# Mutational analysis of a minibinder directed at a SixA phosphatase family protein

The target was a SixA phosphatase family protein from Gleimia hominis.

Target sequence: MRVVLMRHGEANWGYHDLGRPLTTMGMQQAGFAARHIARYVTEPLLLTSPAARAQQSAQIIAVELGVEPIVMNEIYYGDEDDLCRLVTSFTDPQIVVVGHMPTVLAAAENLVTDEESHRVRAVGGAPATHWIIDRAPNSPTRSGTLVAAGAPTLS

Starting minibinder sequence: SDIIEFLQRLLRILQRLARANPGGEFARFARRIRRIVLRLLSALYDMEEEERRERERRREDRRN

This is the structural model for those sequences.
């Protein structure tokens, strides 16, 4: 199975955290990420945090890929173990998750081998950073391979 | 930052404590605190990125 983990794009400051929207730059970052991800997936299961910034990022991906996002509260409220369990609970061949730091990075590290985890961390955690990971279905954690990654401020 | 590193260490400690007796009242409390800390960390990462972006804009203004 292919799992994509992505941090939402740059967000505005806001009074209510769940309501903080993307900036104009955040929308552009999500657009870059969506186009890059589209090179590696077709019609994935698309999951997002309930936070406005995550849903907006996921909607930009949804338009690019022709799918509809599904809101999963545990992407916002849970930890990296909850996120790994969520992803591994599906049998879909391709899954894209839009979430938050630090959980998307920590989940990505936990899905790949120890050997690969340094490559995952080296990507950083800037807004709209994403990790594309291949793993066998029903495999243990720490067994996957980092296929590609991207950060939207790079040419 | 120092505060992000401190909170990351606190998350690891809380995880170990929750895993020591996973069905107990203490483990449930530790997991609740851990989730609160994760929300704080998410906000701190967002603030760090805003500051980094502001510095980049200032550098671009100077380069002409």

All structures and changes in binding described here were computational predictions, and none was measured experimentally.

## Arg34Tyr

Arg34Tyr, in the binder's second helix, gave a predicted loss of affinity against the starting design, which remained the reference. An aromatic ring replaced a flexible cation, but neither design could be placed reliably on the target, so no contact explained the difference.

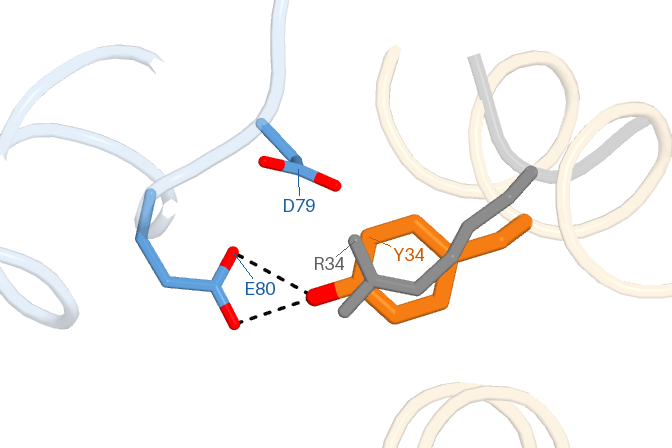
Arg34Tyr near target Asp79 and Glu80, with the old side chain in gray, the new in orange and target residues in blue. Only one of the repeated predictions is pictured each time, with dashes for its possible hydrogen bonds; some don't hold up in repeat predictions, and the text doesn't count them.

## Arg19Lys and Asp46Glu

Predicted affinity decreased with Arg19Lys in the first helix and Asp46Glu in the second. Both mutations preserved charge while altering side-chain shape. The binding mode remained uncertain, leaving the cause unresolved.

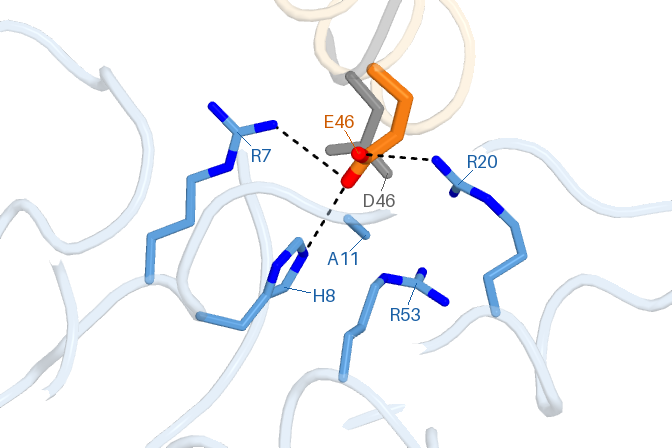
Asp46Glu with target Arg7, His8, Ala11, Arg20 and Arg53.

## Ala43Gln and Glu54Arg

Ala43Gln and Glu54Arg, both in the second helix, produced a predicted gain, and this variant became the reference. A defined complex now emerged in which binder Gln43 rested against target Asp17, while binder Arg54 made no persistent contact. The longer, polar glutamine may have reached a surface that alanine could not, although its contribution was not separated from the charge reversal at position 54.

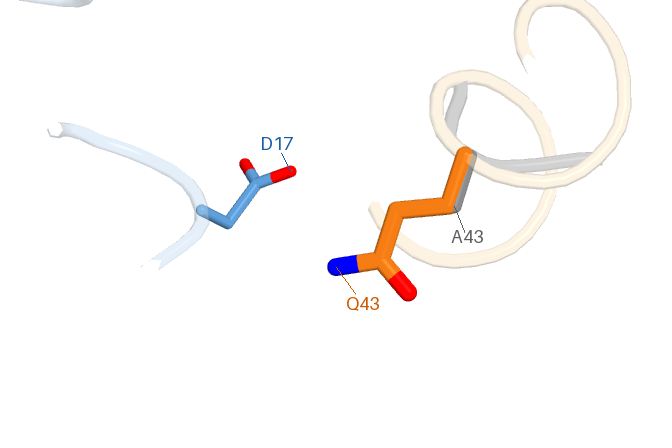
Ala43Gln beside target Asp17.

## Arg35Tyr, Arg39Met, Leu41Ala and Glu49Ala

Combining Arg35Tyr, Arg39Met, Leu41Ala and Glu49Ala in the second helix was expected to reduce affinity sharply. In the reference, binder Arg35 formed a salt bridge with target Asp82, and binder Arg39, Leu41 and Glu49 lay against target Tyr76, Pro102 and Pro127, respectively. The variant had no dependable binding mode. Lost charges and reduced nonpolar packing were both plausible causes.

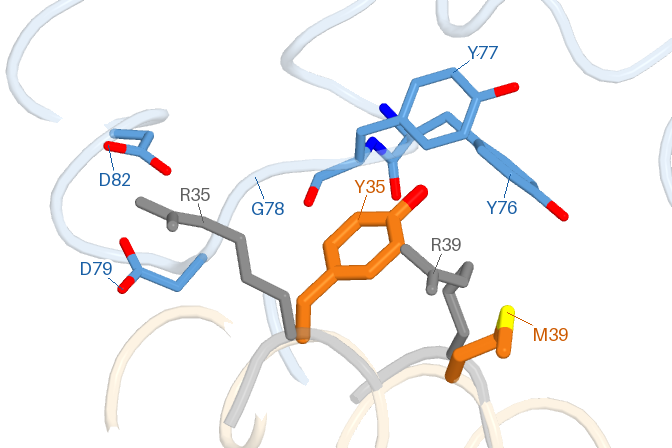
Arg35Tyr and Arg39Met superposed on the reference pose, with target Tyr76, Tyr77, Gly78, Asp79 and Asp82.

## Gln15Arg and Leu38Tyr

Gln15Arg with Leu38Tyr caused a large predicted loss. Gln15, in the binder's first helix, had hydrogen-bonded to target Glu80, while Leu38, in the second, had nestled against target Asp79, Pro102 and Thr103. Tyrosine may have been too bulky there, or arginine too long to preserve the hydrogen bond, but the variant's placement was too uncertain to tell.

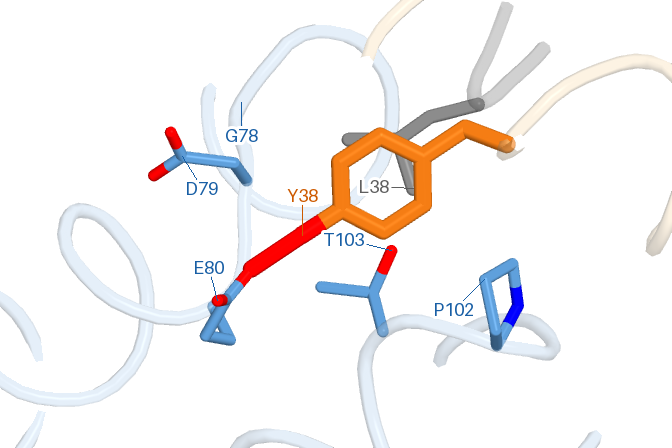
Leu38Tyr among target Gly78, Asp79, Glu80, Pro102 and Thr103.

## Arg35Leu

With Arg35Leu alone, predicted affinity decreased steeply. Leucine could not sustain the salt bridge to target Asp82, and the complex became ill-defined. This suggested that the acidic patch needed a positive partner, and that removing binder Arg35 could have accounted for much of the loss in the variant containing Arg35Tyr.

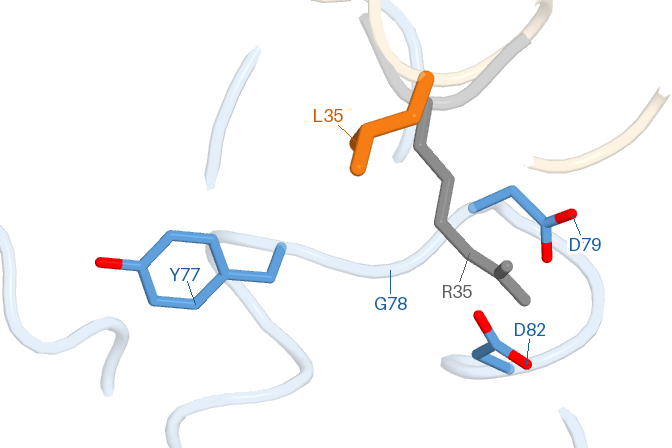
Arg35Leu overlaid on the reference pose, with target Tyr77, Gly78, Asp79 and Asp82.

## Gln15Arg, Arg19Ser, Asp46Tyr and Glu49Val

The variant carrying Gln15Arg, Arg19Ser, Asp46Tyr and Glu49Val showed a large predicted loss. Binder Asp46 had formed salt bridges with target Arg7, Arg20 and Arg53, and binder Arg19 had paired with target Asp81. The residues facing target Glu80 and Pro127 also changed, and no reliable arrangement remained. Withdrawing a carboxylate from an arginine cluster was probably costly, though that effect was not isolated.

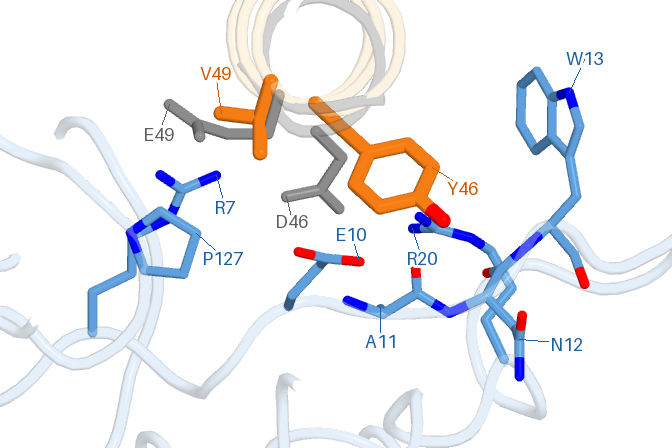
Asp46Tyr and Glu49Val superposed on the reference pose, with target residues including Arg7, Trp13, Arg20 and Pro127.

## Glu49Arg

Glu49Arg was expected to reduce affinity greatly. Binder Glu49 had lain against target Pro127, whereas the arginine variant found no settled position. Position 49 sat about one helical turn from binder Asp46, so the new cation may have been repelled by the target arginines around that residue.

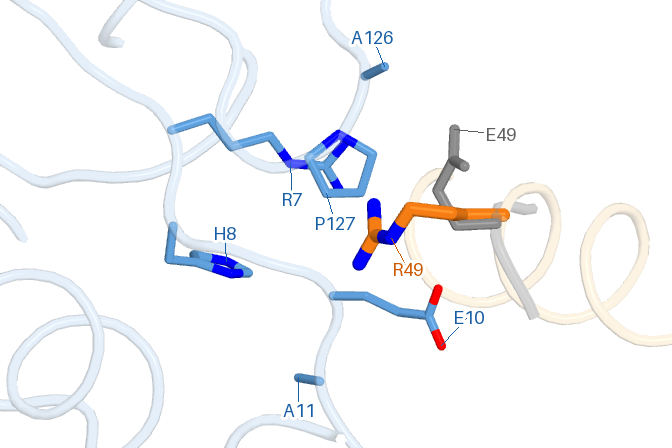
Glu49Arg overlaid on the reference pose, with target residues including Arg7, His8, Glu10 and Pro127.

## Arg35Lys, Arg39Tyr, Asp46Glu and Glu49Trp

Together, Arg35Lys, Arg39Tyr, Asp46Glu and Glu49Trp strongly decreased predicted affinity. The charges facing target Asp82 and the arginine cluster were retained, while aromatic rings replaced the side chains that had met target Tyr76 and Pro127. The binder could no longer be positioned with confidence. Loss of the acid at position 49 may have sufficed, although altered salt-bridge geometry could also have contributed.

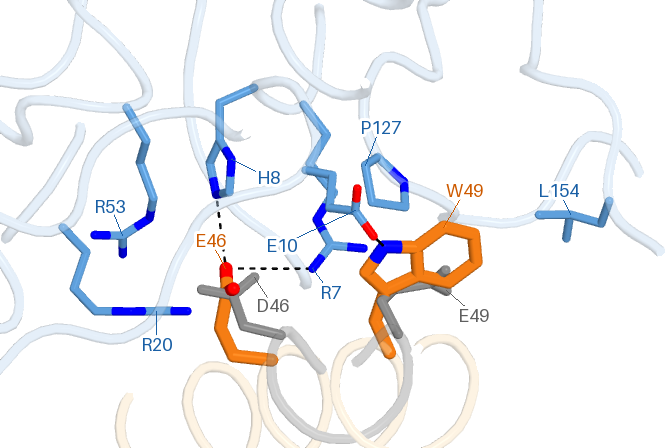
Asp46Glu and Glu49Trp with target residues including Arg7, Arg20, Arg53, Pro127 and Leu154.

## Glu49Gln

Glu49Gln on its own led to a large predicted loss. Glutamine is close to glutamate in size and could in principle have packed similarly against target Pro127, yet the binding mode became uncertain. Negative charge therefore appeared to matter more here than the packing contact implied.

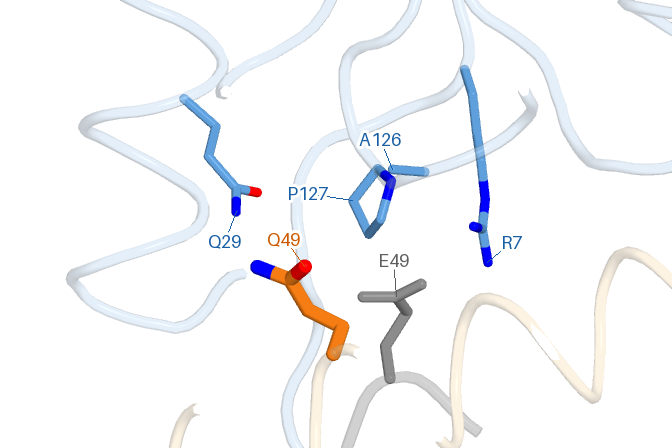
Glu49Gln near target Arg7, Gln29, Ala126 and Pro127.

## Gln15Arg, Leu41Gln, Ser42Thr and Tyr45Trp

Introducing Gln15Arg, Leu41Gln, Ser42Thr and Tyr45Trp was expected to reduce affinity severely. Binder Leu41 had covered target Pro102, Tyr45 had covered Met101 and Pro102, and Ser42 had only grazed target Arg53, His100, Met101 and Pro102. No well-defined complex was obtained. Added polarity and bulk in the second helix may have disturbed this largely nonpolar patch, but the partner of target Glu80 had also changed.

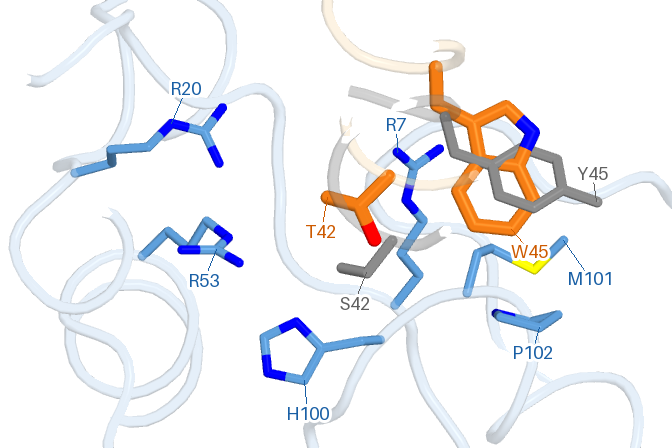
Tyr45Trp and Ser42Thr superposed on the reference pose, with target Arg7, Arg20, Arg53, His100, Met101 and Pro102.

## Gln15Ser, Ser42Arg, Tyr45Val and Arg53Gly

For Gln15Ser, Ser42Arg, Tyr45Val and Arg53Gly, the predicted loss was large. The binder's own Arg53, in the second helix, had formed a salt bridge with target Glu10, which glycine could not reproduce. The side chains facing target Glu80 and Met101 were shortened, and position 42 acquired a long cation where serine had approached target Arg53. Any of these changes could have explained the variant's uncertain placement.

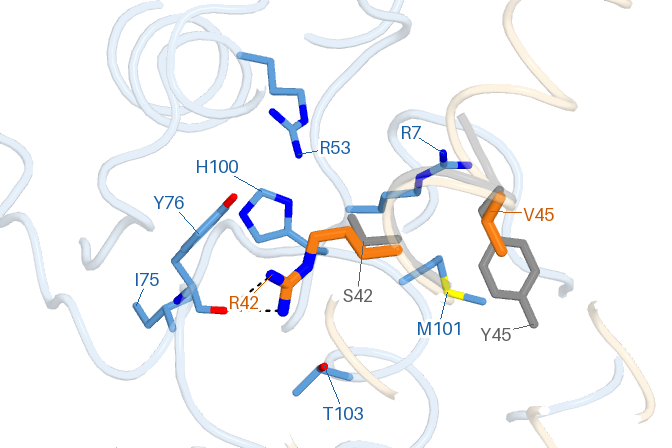
Ser42Arg and Tyr45Val with target residues including Arg7, Arg53, Tyr76, His100 and Met101.

## Ser42Ala

Ser42Ala decreased predicted affinity. Although the serine made only glancing contact around target His100, removing its hydroxyl left the complex poorly determined. A small polar group may have suited the neighbourhood of target Arg53 and His100, but no specific hydrogen bond was identified to support this.

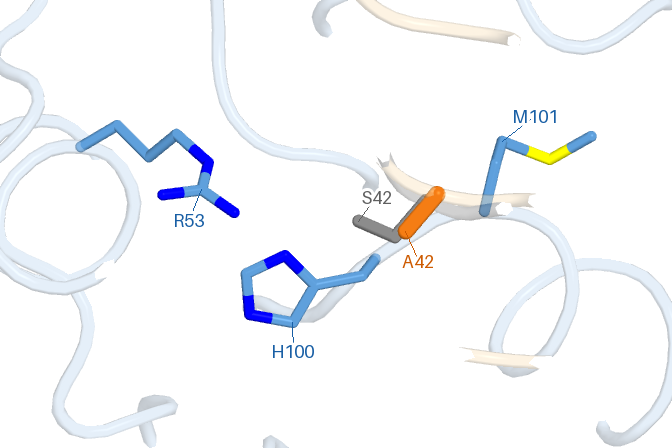
Ser42Ala beside target Arg53, His100 and Met101.

## Glu49Asp

Glu49Asp gave a large predicted gain and joined Ala43Gln and Glu54Arg in the reference. Binder Asp49 kept the contact with target Pro127 and added a salt bridge to target Arg7. Shortening the side chain by one methylene apparently positioned the carboxylate better. This reading agreed with the earlier variants, since every one with a neutral or positive residue here had shown a predicted loss.

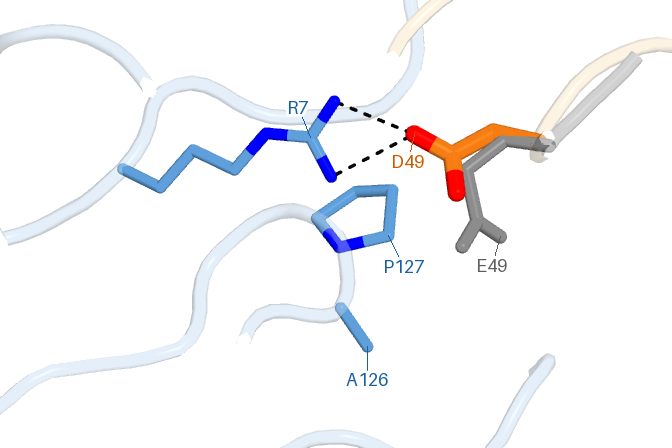
Glu49Asp with target Arg7, Ala126 and Pro127.

## Leu38Asn, Arg39Ile, Glu50Leu and Asn64Asp

Leu38Asn, Arg39Ile, Glu50Leu and Asn64Asp were together expected to enhance affinity, and all were carried into the reference. Binder Ile39 still lay against target Tyr76, giving up arginine's hydrogen bond to that residue's backbone but removing a positive charge close to target Arg53. Further along the second helix, Glu50 had only brushed target Trp13, whereas Leu50 settled against target Glu10, Ala11 and Asn12. Binder Asn38 retained only target Thr103 among leucine's partners, and the terminal residue 64 made no lasting contact in either form.

Elsewhere, binder Arg35, Ser42 and Arg53 gained packing against target Gly78, His100 and Met25, respectively, and binder Asp46 no longer sat close to the similarly charged target Asp17. Reduced repulsion and broader packing probably contributed, but no single mutation could be credited.

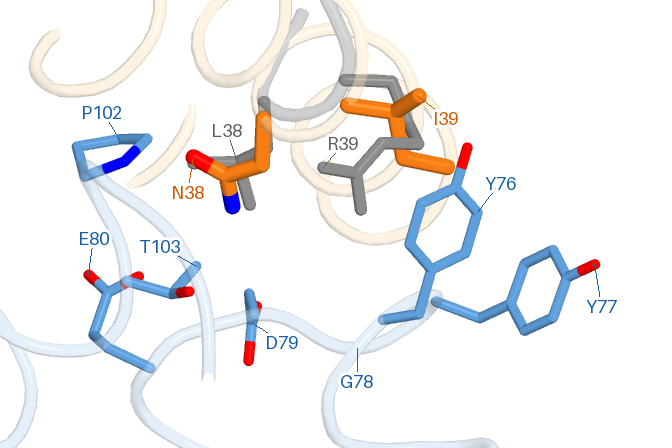
Leu38Asn and Arg39Ile with target Tyr76 through Glu80, Pro102 and Thr103.

## Asp2Pro and Gly24Thr

Asp2Pro, at the start of the first helix, and Gly24Thr, in the connecting loop, left predicted affinity essentially unchanged and were not retained. Neither position engaged the target consistently before or after mutation. A contact appeared between binder Met47 and target Trp13 without evident net benefit.

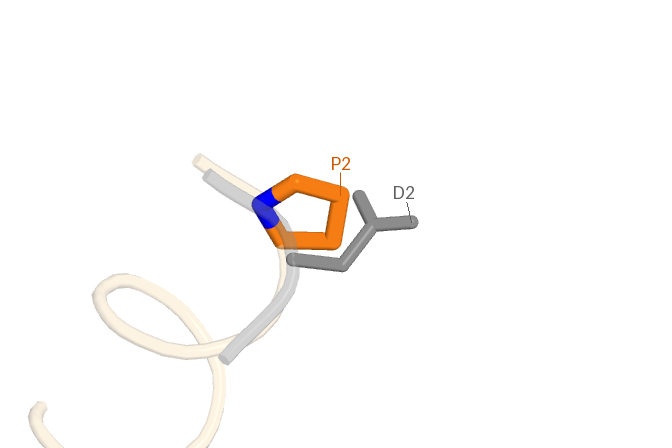
Asp2Pro, with no target residue near enough to be drawn.

## Gln43Asn and Tyr45Gln

Pairing Gln43Asn with Tyr45Gln resulted in a predicted loss, so the reference was kept. Binder Asn43 formed a hydrogen bond with target Asp17, but Gln45 only skimmed target Arg7, Met101 and Pro102, whereas tyrosine had packed against the latter two. Binder Ser42 also lost its packing against target His100, while binder Met47 gained contacts with target Trp13 and Arg20. Removing the aromatic ring from a nonpolar surface probably outweighed the new interactions, although the mutations were not tested separately.

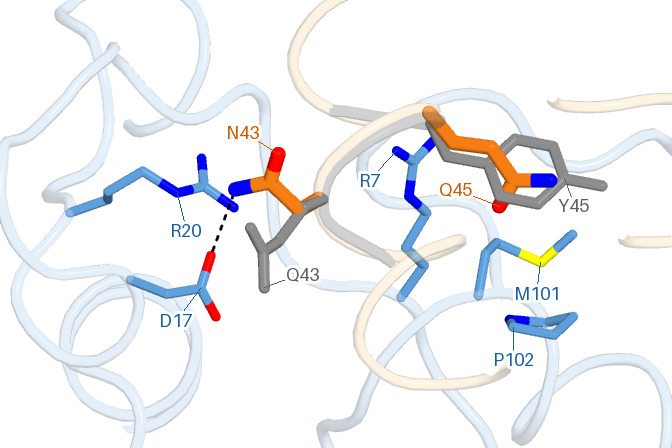
Tyr45Gln and Gln43Asn with target Arg7, Asp17, Arg20, Met101 and Pro102.

## The resulting design and the target's preferences

The best design carried Leu38Asn, Arg39Ile, Ala43Gln, Glu49Asp, Glu50Leu, Glu54Arg and Asn64Asp. It had a confidently modelled interface and a large predicted gain in affinity over the starting design.

Final sequence: SDIIEFLQRLLRILQRLARANPGGEFARFARRIRRIVNILLSQLYDMEDLERRRRERRREDRRD

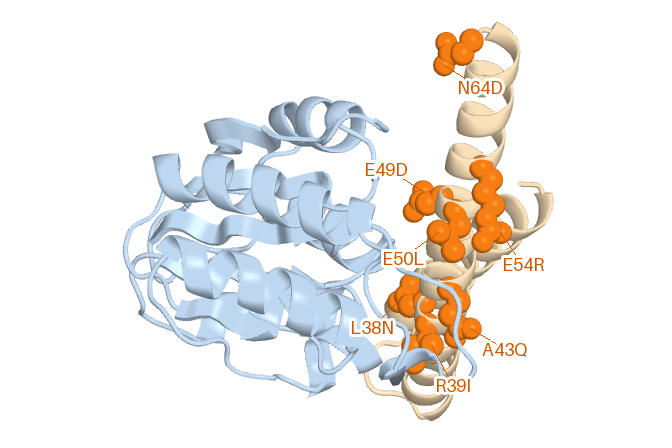
The final complex, with the target in pale blue, the binder in pale orange and side chains that differ from the start as orange spheres.

The predictions favored a binder whose second helix matched the target's pattern of charge. Aspartates at binder positions 46 and 49 served the basic site formed by target Arg7, Arg20 and Arg53, with the clearest evidence at 49, where aspartate surpassed glutamate. The acidic surface called for cations: binder Arg35 paired with target Asp82, despite lying near target Arg85, and binder Arg34 with target Asp79 and Glu80. Binder Arg53 paired with target Glu10, and Gln15 of the first helix hydrogen-bonded to target Glu80.

Between the charged sites, the predictions favored nonpolar cover for target Met101 and Pro102 from binder Leu41 and Tyr45, and a small polar Ser42 against target His100. Polar Asn38 and Gln43 and aliphatic Ile39 and Leu50 completed the binder's interface, though each was supported only in combination.

The changes most clearly disfavored were neutralizing or reversing the charge at position 49, replacing Arg35 with a hydrophobic residue, and removing the hydroxyl of Ser42. Combined variants also argued, less directly, against replacing Gln15 or Asp46, adding bulk at positions 38 and 42, and giving up the packing of Leu41 and Tyr45.